Researcher: The target is the bacterial CRISPR type III-B protein Cmr5.

Target sequence: MRTLKQEYATTAFRFVEEVRDKKFKKEYLSRVKKLPSMITHNGLLTTLTFLYSKAKGDLENKADGVILRQLVEFLSDNEENVEGFIRKLAEETDFKKLLLYTKRALQLSQWLKRIAEGTLEEETSNAN

Starting nanobody: QVQLVESGGGLVQAGASLRLSCAASGSFFGILVLRKGWYRQAPGKQRELVAAILESTGTTNYADSVKGRFTISRDRAKNMVYLQMNSLKPEDTAVYYCNFVLLDDDELRHSWGQGTQVTVSS

Modelled complex:
């Protein structure tokens, strides 16, 4: 059984590895570096709808679309599509559930930032 | 600390096969392995990723130059990682390094072996 920290780290590493070979990896890196701040200051729903507007329907080949898909995959345990999850979140009246989603998104975003900075900034390894 | 030791390199003719092994040992306490892989470095070239396996899913990834010829695998119980290299070409000549990507106390780190020489003669 993984700890919560291990779940976030493992998921974030998998997500960042998806974009390692993509043309948009620099844009992905730039966005995920800002993602924790966006969630903290603007809230989860606002952050998701911002990414949705930037994706313009492309969840596979644009950085903001991929980030949106990854966040929704994690938060919904892969049970909801993007539009469905955004609607679910917008209609949710239970503050405790909203808080839990936001805390999970923030934790994942902090790991995404850490791992993306460690793997996508194209640092060469000279350790021998 | 995690130590990696490669073996199985050597001199072979083009078309031959080799199997590289990497034994991982030492303390894994507080360490999460994220990815296991093989890099290679030919004379005068940069070190490049050859094959990797994502520990969480078992998903594999290969450099284009080796797809269909090389296979990465692991034995999680024995802490072993393997690279089966078939249809070897002179261009595969390099020092091959085992590599683990680790999360150690919230720090992302690479662990490297010392390397094993593979030489493919035409």
């Amino acid at each position: 059984m993984r700890t919560l920290k291990q779940e976030y780290a493992t998921t974030a590493f998998r997500f960042v590895e998806e974009v390692r070979d993509k043309k948009f990896k620099k844009e992905y890196l730039s966005r995920v570096k800002k993602l924790p701040s966006m969630i903290t200051h603007n809230g989860l729903l606002t952050t998701l709808t911002f990414l949705y507007s930037k994706a313009k329907g492309d969840l596979e080949n644009k950085a903001d679309g991929v980030i949106l898909r990854q966040l929704v995959e994690f938060l919904s345990d892969n049970e909801e599509n993007v539009e469905g999850f955004i609607r679910k979140l917008a209609e949710e009246t239970d503050f405790k559930k909203l808080l839990l989603y936001t805390k999970r998104a923030l934790q994942l975003s902090q790991w995404l930032k850490r791992i993306a900075e460690g793997t996508l900034e194209e640092e060469t390894s000279n350790a021998n | 600390q995690v130590q990696l030791v490669e073996s199985g390199g050597g001199l072979v003719q083009a078309g031959a096969s080799l199997r590289l092994s990497c034994a991982a040992s030492g303390s894994f306490f507080g360490i999460l392995v994220l990815r296991k892989g093989w890099y290679r470095q030919a004379p005068g070239k940069q070190r490049e990723l050859v094959a990797a396996i994502l520990e969480s899913t078992g998903t594999t990834n290969y450099a284009d130059s080796v797809k269909g010829r090389f296979t990465i695998s692991r034995d999680r119980a024995k802490n072993m990682v393997y690279l089966q290299m078939n249809s070897l070409k002179p261009e595969d000549t390099a020092v091959y390094y085992c590599n683990f990507v680790l999360l150690d106390d919230d720090e992302l780190r690479h662990s490297w072996g010392q390397g094993t020489q593979v030489t493919v003669s035409s």

Modeller: All structures and effects here come from comparing computed predictions of the interface, not from measurement.

Researcher: The first step is L32D/R35H/L103K. Binder Leu32 touches target Gln6, Arg35 lies against target Phe13 and forms a salt bridge with Glu17, and Leu103 rests on target Trp111. Could these mutations boost binding?

Modeller: No, they likely reduce it sharply. No reliable pose emerges. Putting charges at two hydrophobic positions while removing a salt bridge may be too costly, but the effects can't be separated.

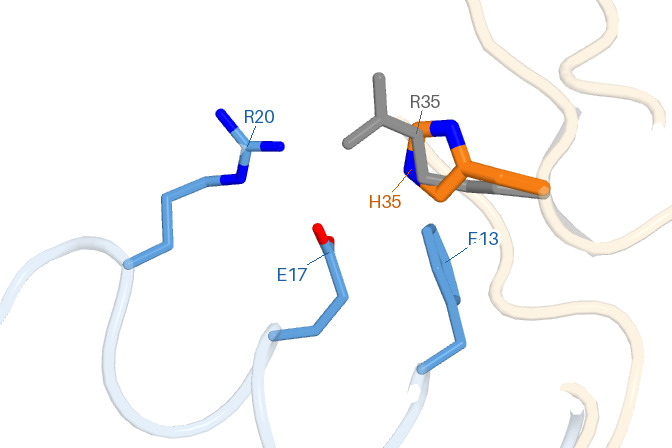
R35H overlaid on the earlier pose, with the old side chain gray, the new one orange, and target Phe13, Glu17 and Arg20 blue. Dashes in these pictures mark polar contacts in a single prediction; the text counts only contacts that most of the models share.

Researcher: Asn61, in the binder's CDR2, grazes target Asp21. Is binding enhanced by N61S?

Modeller: Yes, it is predicted to be enhanced, making this the best design so far. The smaller serine only brushes target Arg20, so the contacts don't explain the gain.

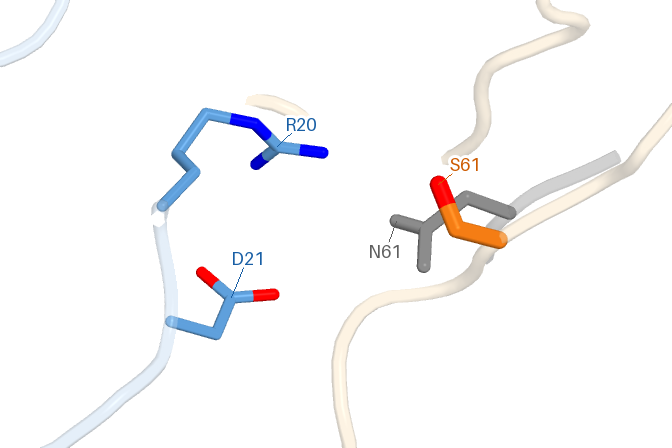
N61S beside target Arg20 and Asp21.

Researcher: With Ser61 in place, what is the net effect of R35G? The arginine touches target Phe13 and pairs with Glu17, but sits near the target's like-charged Arg20.

Modeller: A large predicted loss, with no convincing pose. The packing and salt bridge probably outweigh any repulsion, and glycine may also loosen the backbone.

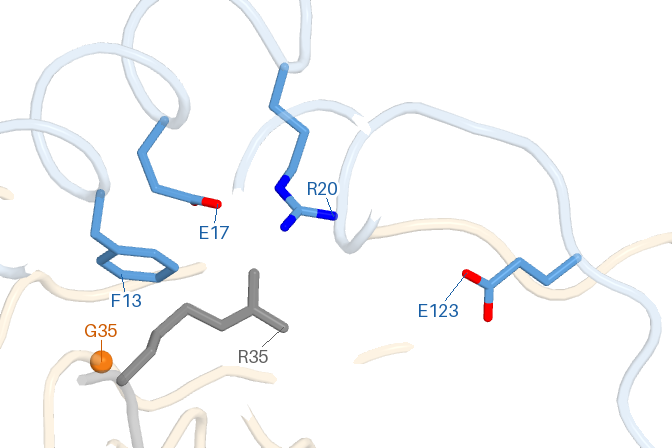
R35G with target Phe13, Glu17 and Arg20.

Researcher: Leu108 in CDR3 lies against target Phe13 and Gly118. Could L108V strengthen binding?

Modeller: No, binding likely stays level, so leucine remains. Valine keeps target Gly118 and trades Phe13 for Ile115, while binder Asp106 stops packing against target Lys5. One hydrophobic contact seems to replace another.

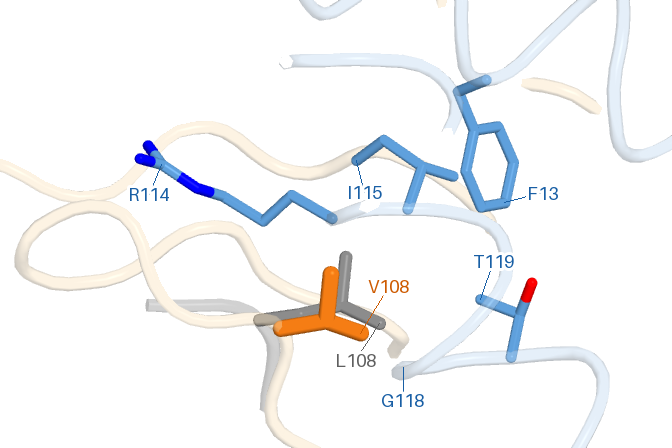
L108V among target Phe13, Ile115 and Gly118.

Researcher: Does L54I/V101I/L108V enhance binding? All three original residues touch target Phe13; Leu54 also reaches target Arg14, and Leu108 target Gly118.

Modeller: Yes, modelled binding improves, and all three carry forward. Ile54 meets target Phe13 and Glu17, Ile101 spans target Phe13 and Thr119, and Val108 covers target Ile115 and Gly118. Binder Ser56 gains target Thr10, though Asp106 loses its packing against target Lys5 and its backbone hydrogen bond to Arg114. Since L108V alone is neutral, the isoleucines may improve the fit against the helices, perhaps together with the valine.

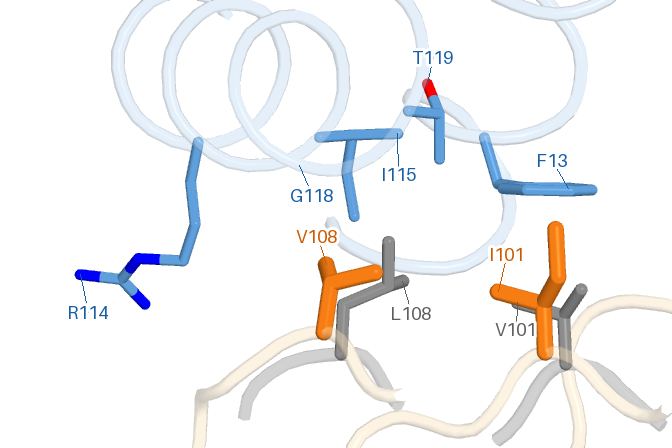
L108V and V101I with target Phe13, Ile115, Gly118 and Thr119.

Researcher: What is the net effect of R35K/T57Q/D106F/H110K? Arg35 pairs with target Glu17, Thr57 skims target Arg14, Asp106 pairs with target Lys5 and touches Trp111, and His110 has no steady partner.

Modeller: A heavy loss is expected, and the binder can't be placed reliably. Phenylalanine cannot keep the aspartate's salt bridge and lysine may substitute poorly for arginine, but neither change is isolated.

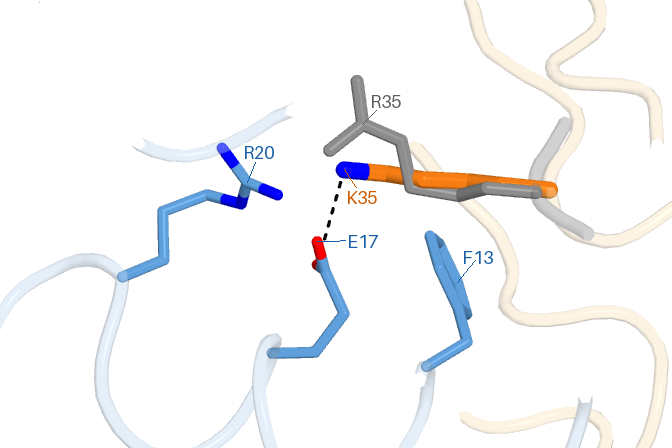
R35K near target Phe13, Glu17 and Arg20.

Researcher: Could L34I/S56Q/S61Y/I101V boost binding? Leu34 touches target Phe13, Ser56 target Thr10, and Ile101 target Phe13 and Thr119, while Ser61 just reaches target Arg20.

Modeller: No, binding likely falls steeply, with no dependable pose. Larger residues in place of the serines might crowd the interface, or reshaping the two hydrophobic side chains might spoil the fit around target Phe13.

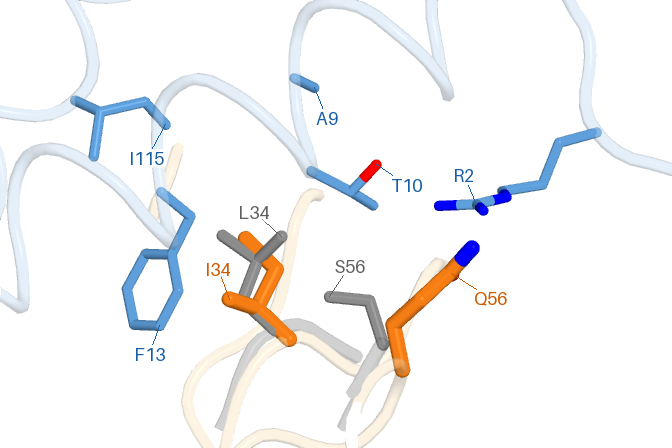
L34I and S56Q overlaid on the earlier pose, with target Ala9, Thr10 and Phe13.

Researcher: Glu55 in CDR2 makes no lasting target contact. Is binding enhanced by E55D?

Modeller: No, it is predicted to diminish. Aspartate has no steady partner either, so the contacts offer no explanation.

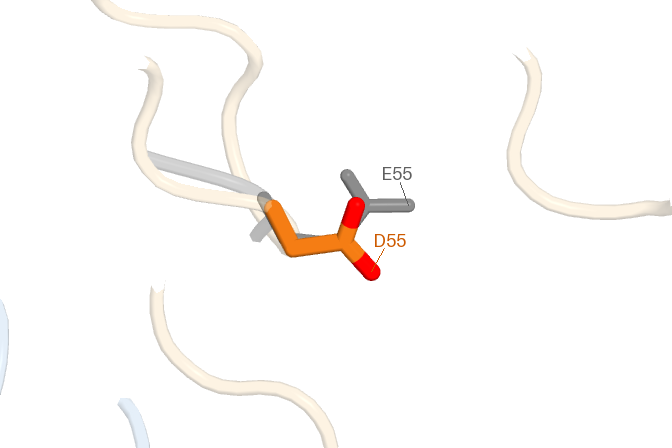
E55D, with no target residue close enough to draw.

Researcher: Asp106 in CDR3 forms a salt bridge with target Lys5 and leans on Trp111. Where does D106Q leave binding?

Modeller: At a computed net loss. Glutamine lies against target Arg114 instead. Being neutral, it cannot form the salt bridge, which probably contributes to the drop.

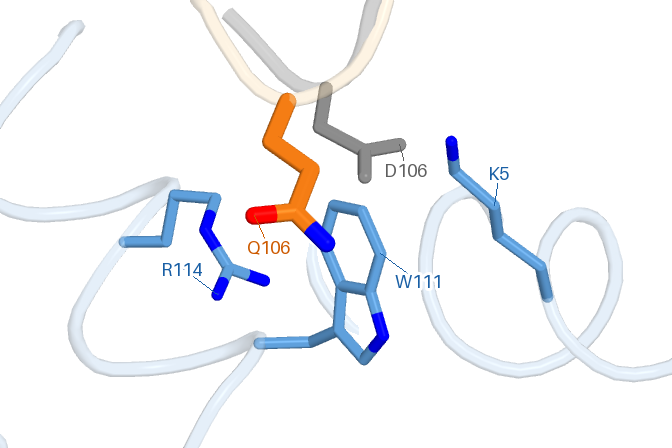
D106Q with target Lys5, Trp111 and Arg114.

Researcher: Leu103, in the same loop, rests on target Trp111. Could L103A improve binding?

Modeller: No, it likely weakens binding greatly. Alanine still touches the tryptophan, but a methyl group presumably covers too little of that broad ring. Binder Asp106 also loses target Trp111, and Val108 trades target Gly118 for Arg114, suggesting that the loop shifts.

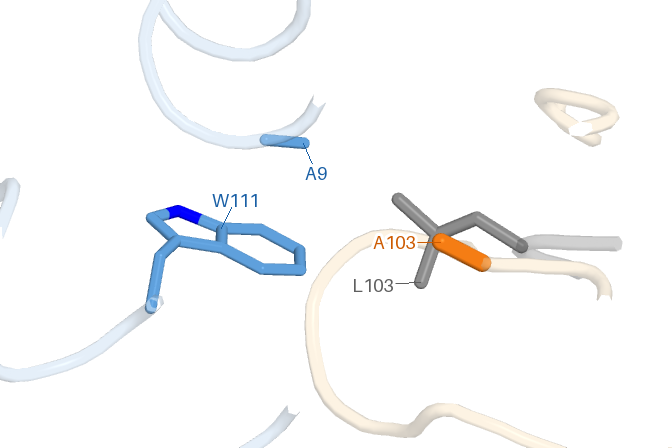
L103A beside target Ala9 and Trp111.

Researcher: Is binding enhanced by T57Q/S61Y/D106E? Thr57 and Ser61 graze target Arg14 and Arg20 respectively, and Asp106 engages target Lys5 and Trp111.

Modeller: No, modelled binding is diminished. Yet Gln57 settles against target Arg14 and Tyr61 still brushes target Arg20. Glu106 keeps both partners and adds a salt bridge and a backbone hydrogen bond to target Arg114. These richer contacts don't account for the loss; ordering longer, flexible side chains may carry a cost.

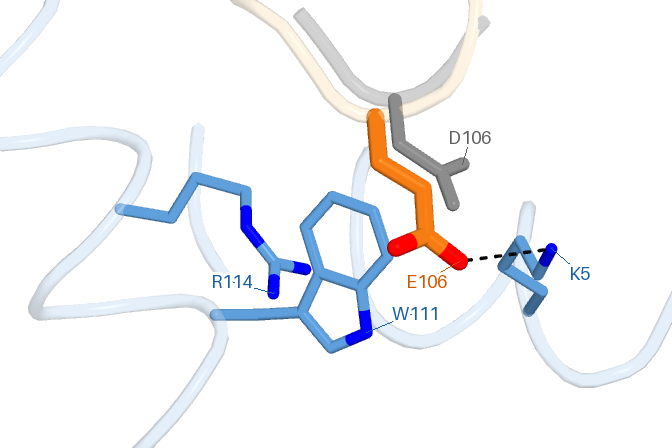
D106E among target Lys5, Trp111 and Arg114.

Researcher: What is the net effect of I54L/L103Q/D106P/V108D? Ile54 touches target Phe13 and Glu17, Leu103 target Trp111, Asp106 target Lys5 and Trp111, and Val108 target Ile115 and Gly118.

Modeller: A large predicted loss, without a trustworthy pose. Glutamine and aspartate probably suit this hydrophobic patch poorly, while proline removes a charge and constrains CDR3. Any of the mutations could contribute.

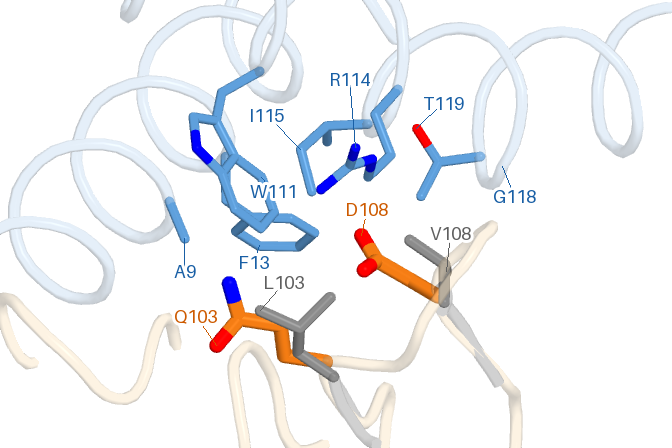
L103Q and V108D overlaid on the earlier pose, with target Trp111, Ile115 and Gly118.

Researcher: Could F29D/L32I/L103V/D104E boost binding? Leu32 meets target Gln6 and Thr10, and Leu103 target Trp111. Binder Phe29 and Asp104 have no steady target contacts.

Modeller: Yes, it likely does, and this becomes the best design so far. Ile32 lies against target Lys5 and Gln6, Val103 keeps target Trp111, and binder Leu34 gains target Thr10. Asp29 and Glu104 remain without partners. The beta-branched residues may steady the loops, though no single mutation can take the credit.

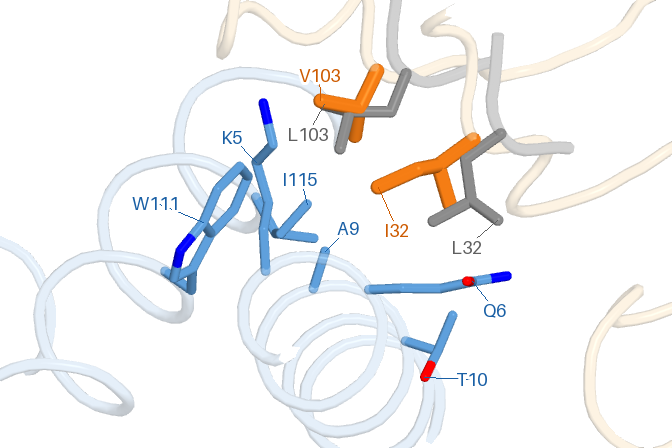
L32I and L103V with target Lys5, Gln6, Thr10 and Trp111.

Researcher: On that design, does L34W/R35K/D106G enhance binding? Leu34 touches target Thr10 and Phe13, while Arg35 and Asp106 form salt bridges with target Glu17 and Lys5 respectively.

Modeller: No, expected binding is much diminished, and the pose is uncertain. Tryptophan may be too bulky against the helix, and both salt-bridging residues change along with it.

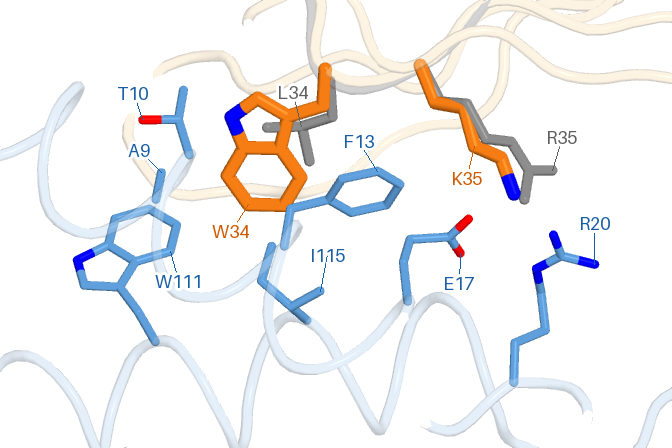
L34W and R35K overlaid on the earlier pose, with target Thr10, Phe13 and Glu17.

Researcher: What is the overall effect of I32L/R35K/S61K/H110N? Ile32 touches target Lys5 and Gln6, and Arg35 target Phe13 and Glu17. Ser61 and His110 skim target Arg20 and Gly118 respectively.

Modeller: A steep computed loss. Leu32 retains only target Gln6, and Lys61 and Asn110 have no steady contact. Lys35 keeps the arginine's packing and salt bridge, so preserving that charge pair isn't enough here. Arginine's broader hydrogen bonding may matter, but so may the other mutations.

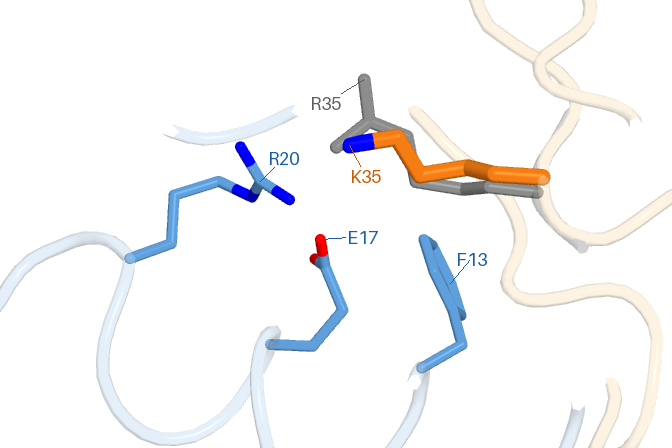
R35K with target Phe13, Glu17 and Arg20.

Researcher: Could I32L/S56Y/I101R strengthen binding? Ile32 contacts target Lys5 and Gln6, Ser56 target Thr10, and Ile101 target Phe13 and Thr119.

Modeller: No, it likely reduces binding severely, leaving no clear pose. Burying a charge beside target Phe13 is one plausible cause, and fitting tyrosine into a serine's space is another.

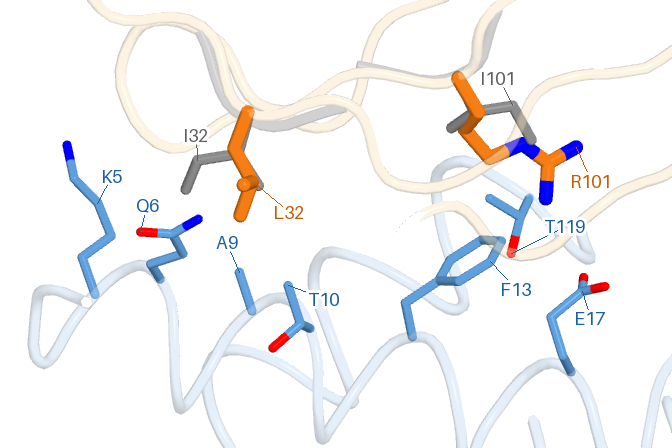
I101R and I32L overlaid on the earlier pose, with target Lys5, Gln6, Phe13 and Thr119.

Researcher: Is binding enhanced by R35G/S61N/V108I/R109K? Arg35 engages target Phe13 and Glu17, Ser61 grazes target Arg20, Val108 covers target Ile115 and Gly118, and Arg109 has no steady partner.

Modeller: No, it is predicted to diminish. Gly35 loses the salt bridge and scarcely reaches target Phe13, Ile108 keeps the valine's partners, and Asn61 and Lys109 have none. Binder Leu34 gains target Ala9 and Ile115, and binder His110 hydrogen-bonds to the backbone of target Gly118. That may be why the loss is milder than with R35G alone, although the parent design also differs.

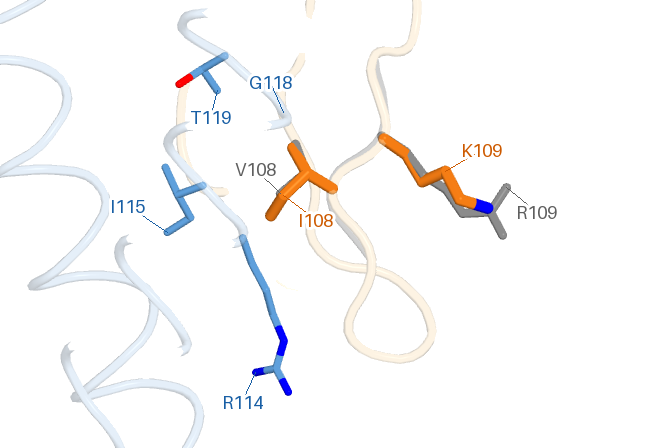
V108I and R109K with target Arg114, Ile115, Gly118 and Thr119.

Researcher: What is the net effect of R109K alone, at a CDR3 position with no lasting target contact?

Modeller: No net effect is predicted, so arginine stays. Lysine keeps the charge and likewise finds no partner, which probably leaves the interface undisturbed.

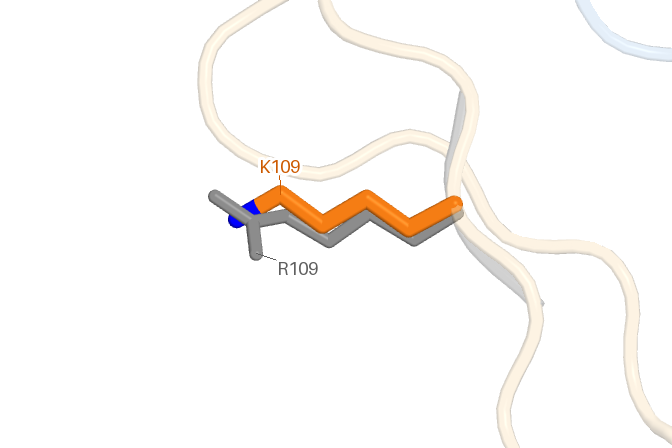
R109K, with no target residue near enough to draw.

Researcher: Which design is best overall?

Modeller: The one carrying F29D/L32I/L54I/N61S/V101I/L103V/D104E/L108V. It is predicted to bind far better than the start, with moderate confidence in its interface.

Final sequence: QVQLVESGGGLVQAGASLRLSCAASGSFDGIIVLRKGWYRQAPGKQRELVAAIIESTGTTSYADSVKGRFTISRDRAKNMVYLQMNSLKPEDTAVYYCNFILVEDDEVRHSWGQGTQVTVSS

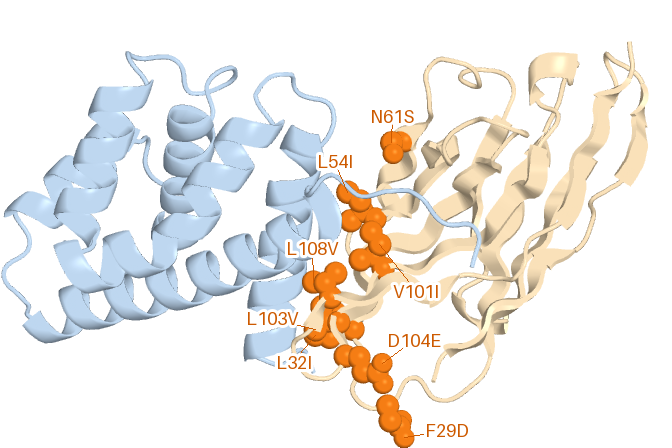
The final complex, with the target pale blue, the binder pale orange, and side chains that differ from the start as orange spheres.

Researcher: What does this target want from a binder?

Modeller: The predictions favor medium-sized, branched hydrophobic side chains against its helices. Binder Leu34, Ile54 and Ile101 surround target Phe13, Val103 meets target Trp111, Val108 covers target Ile115 and Gly118, and Ile32 lies along target Lys5 and Gln6. They also favor salt bridges from binder Arg35 to target Glu17 and from binder Asp106 to target Lys5, along with small serines at binder positions 56 and 61.

Single mutations in the binder argue against glycine at 35, aspartate at 55, alanine at 103 and glutamine at 106. Combined mutations warn, less certainly, against lysine at 35, bulky residues at 34 or 56, and polar or charged residues at 101, 103 or 108.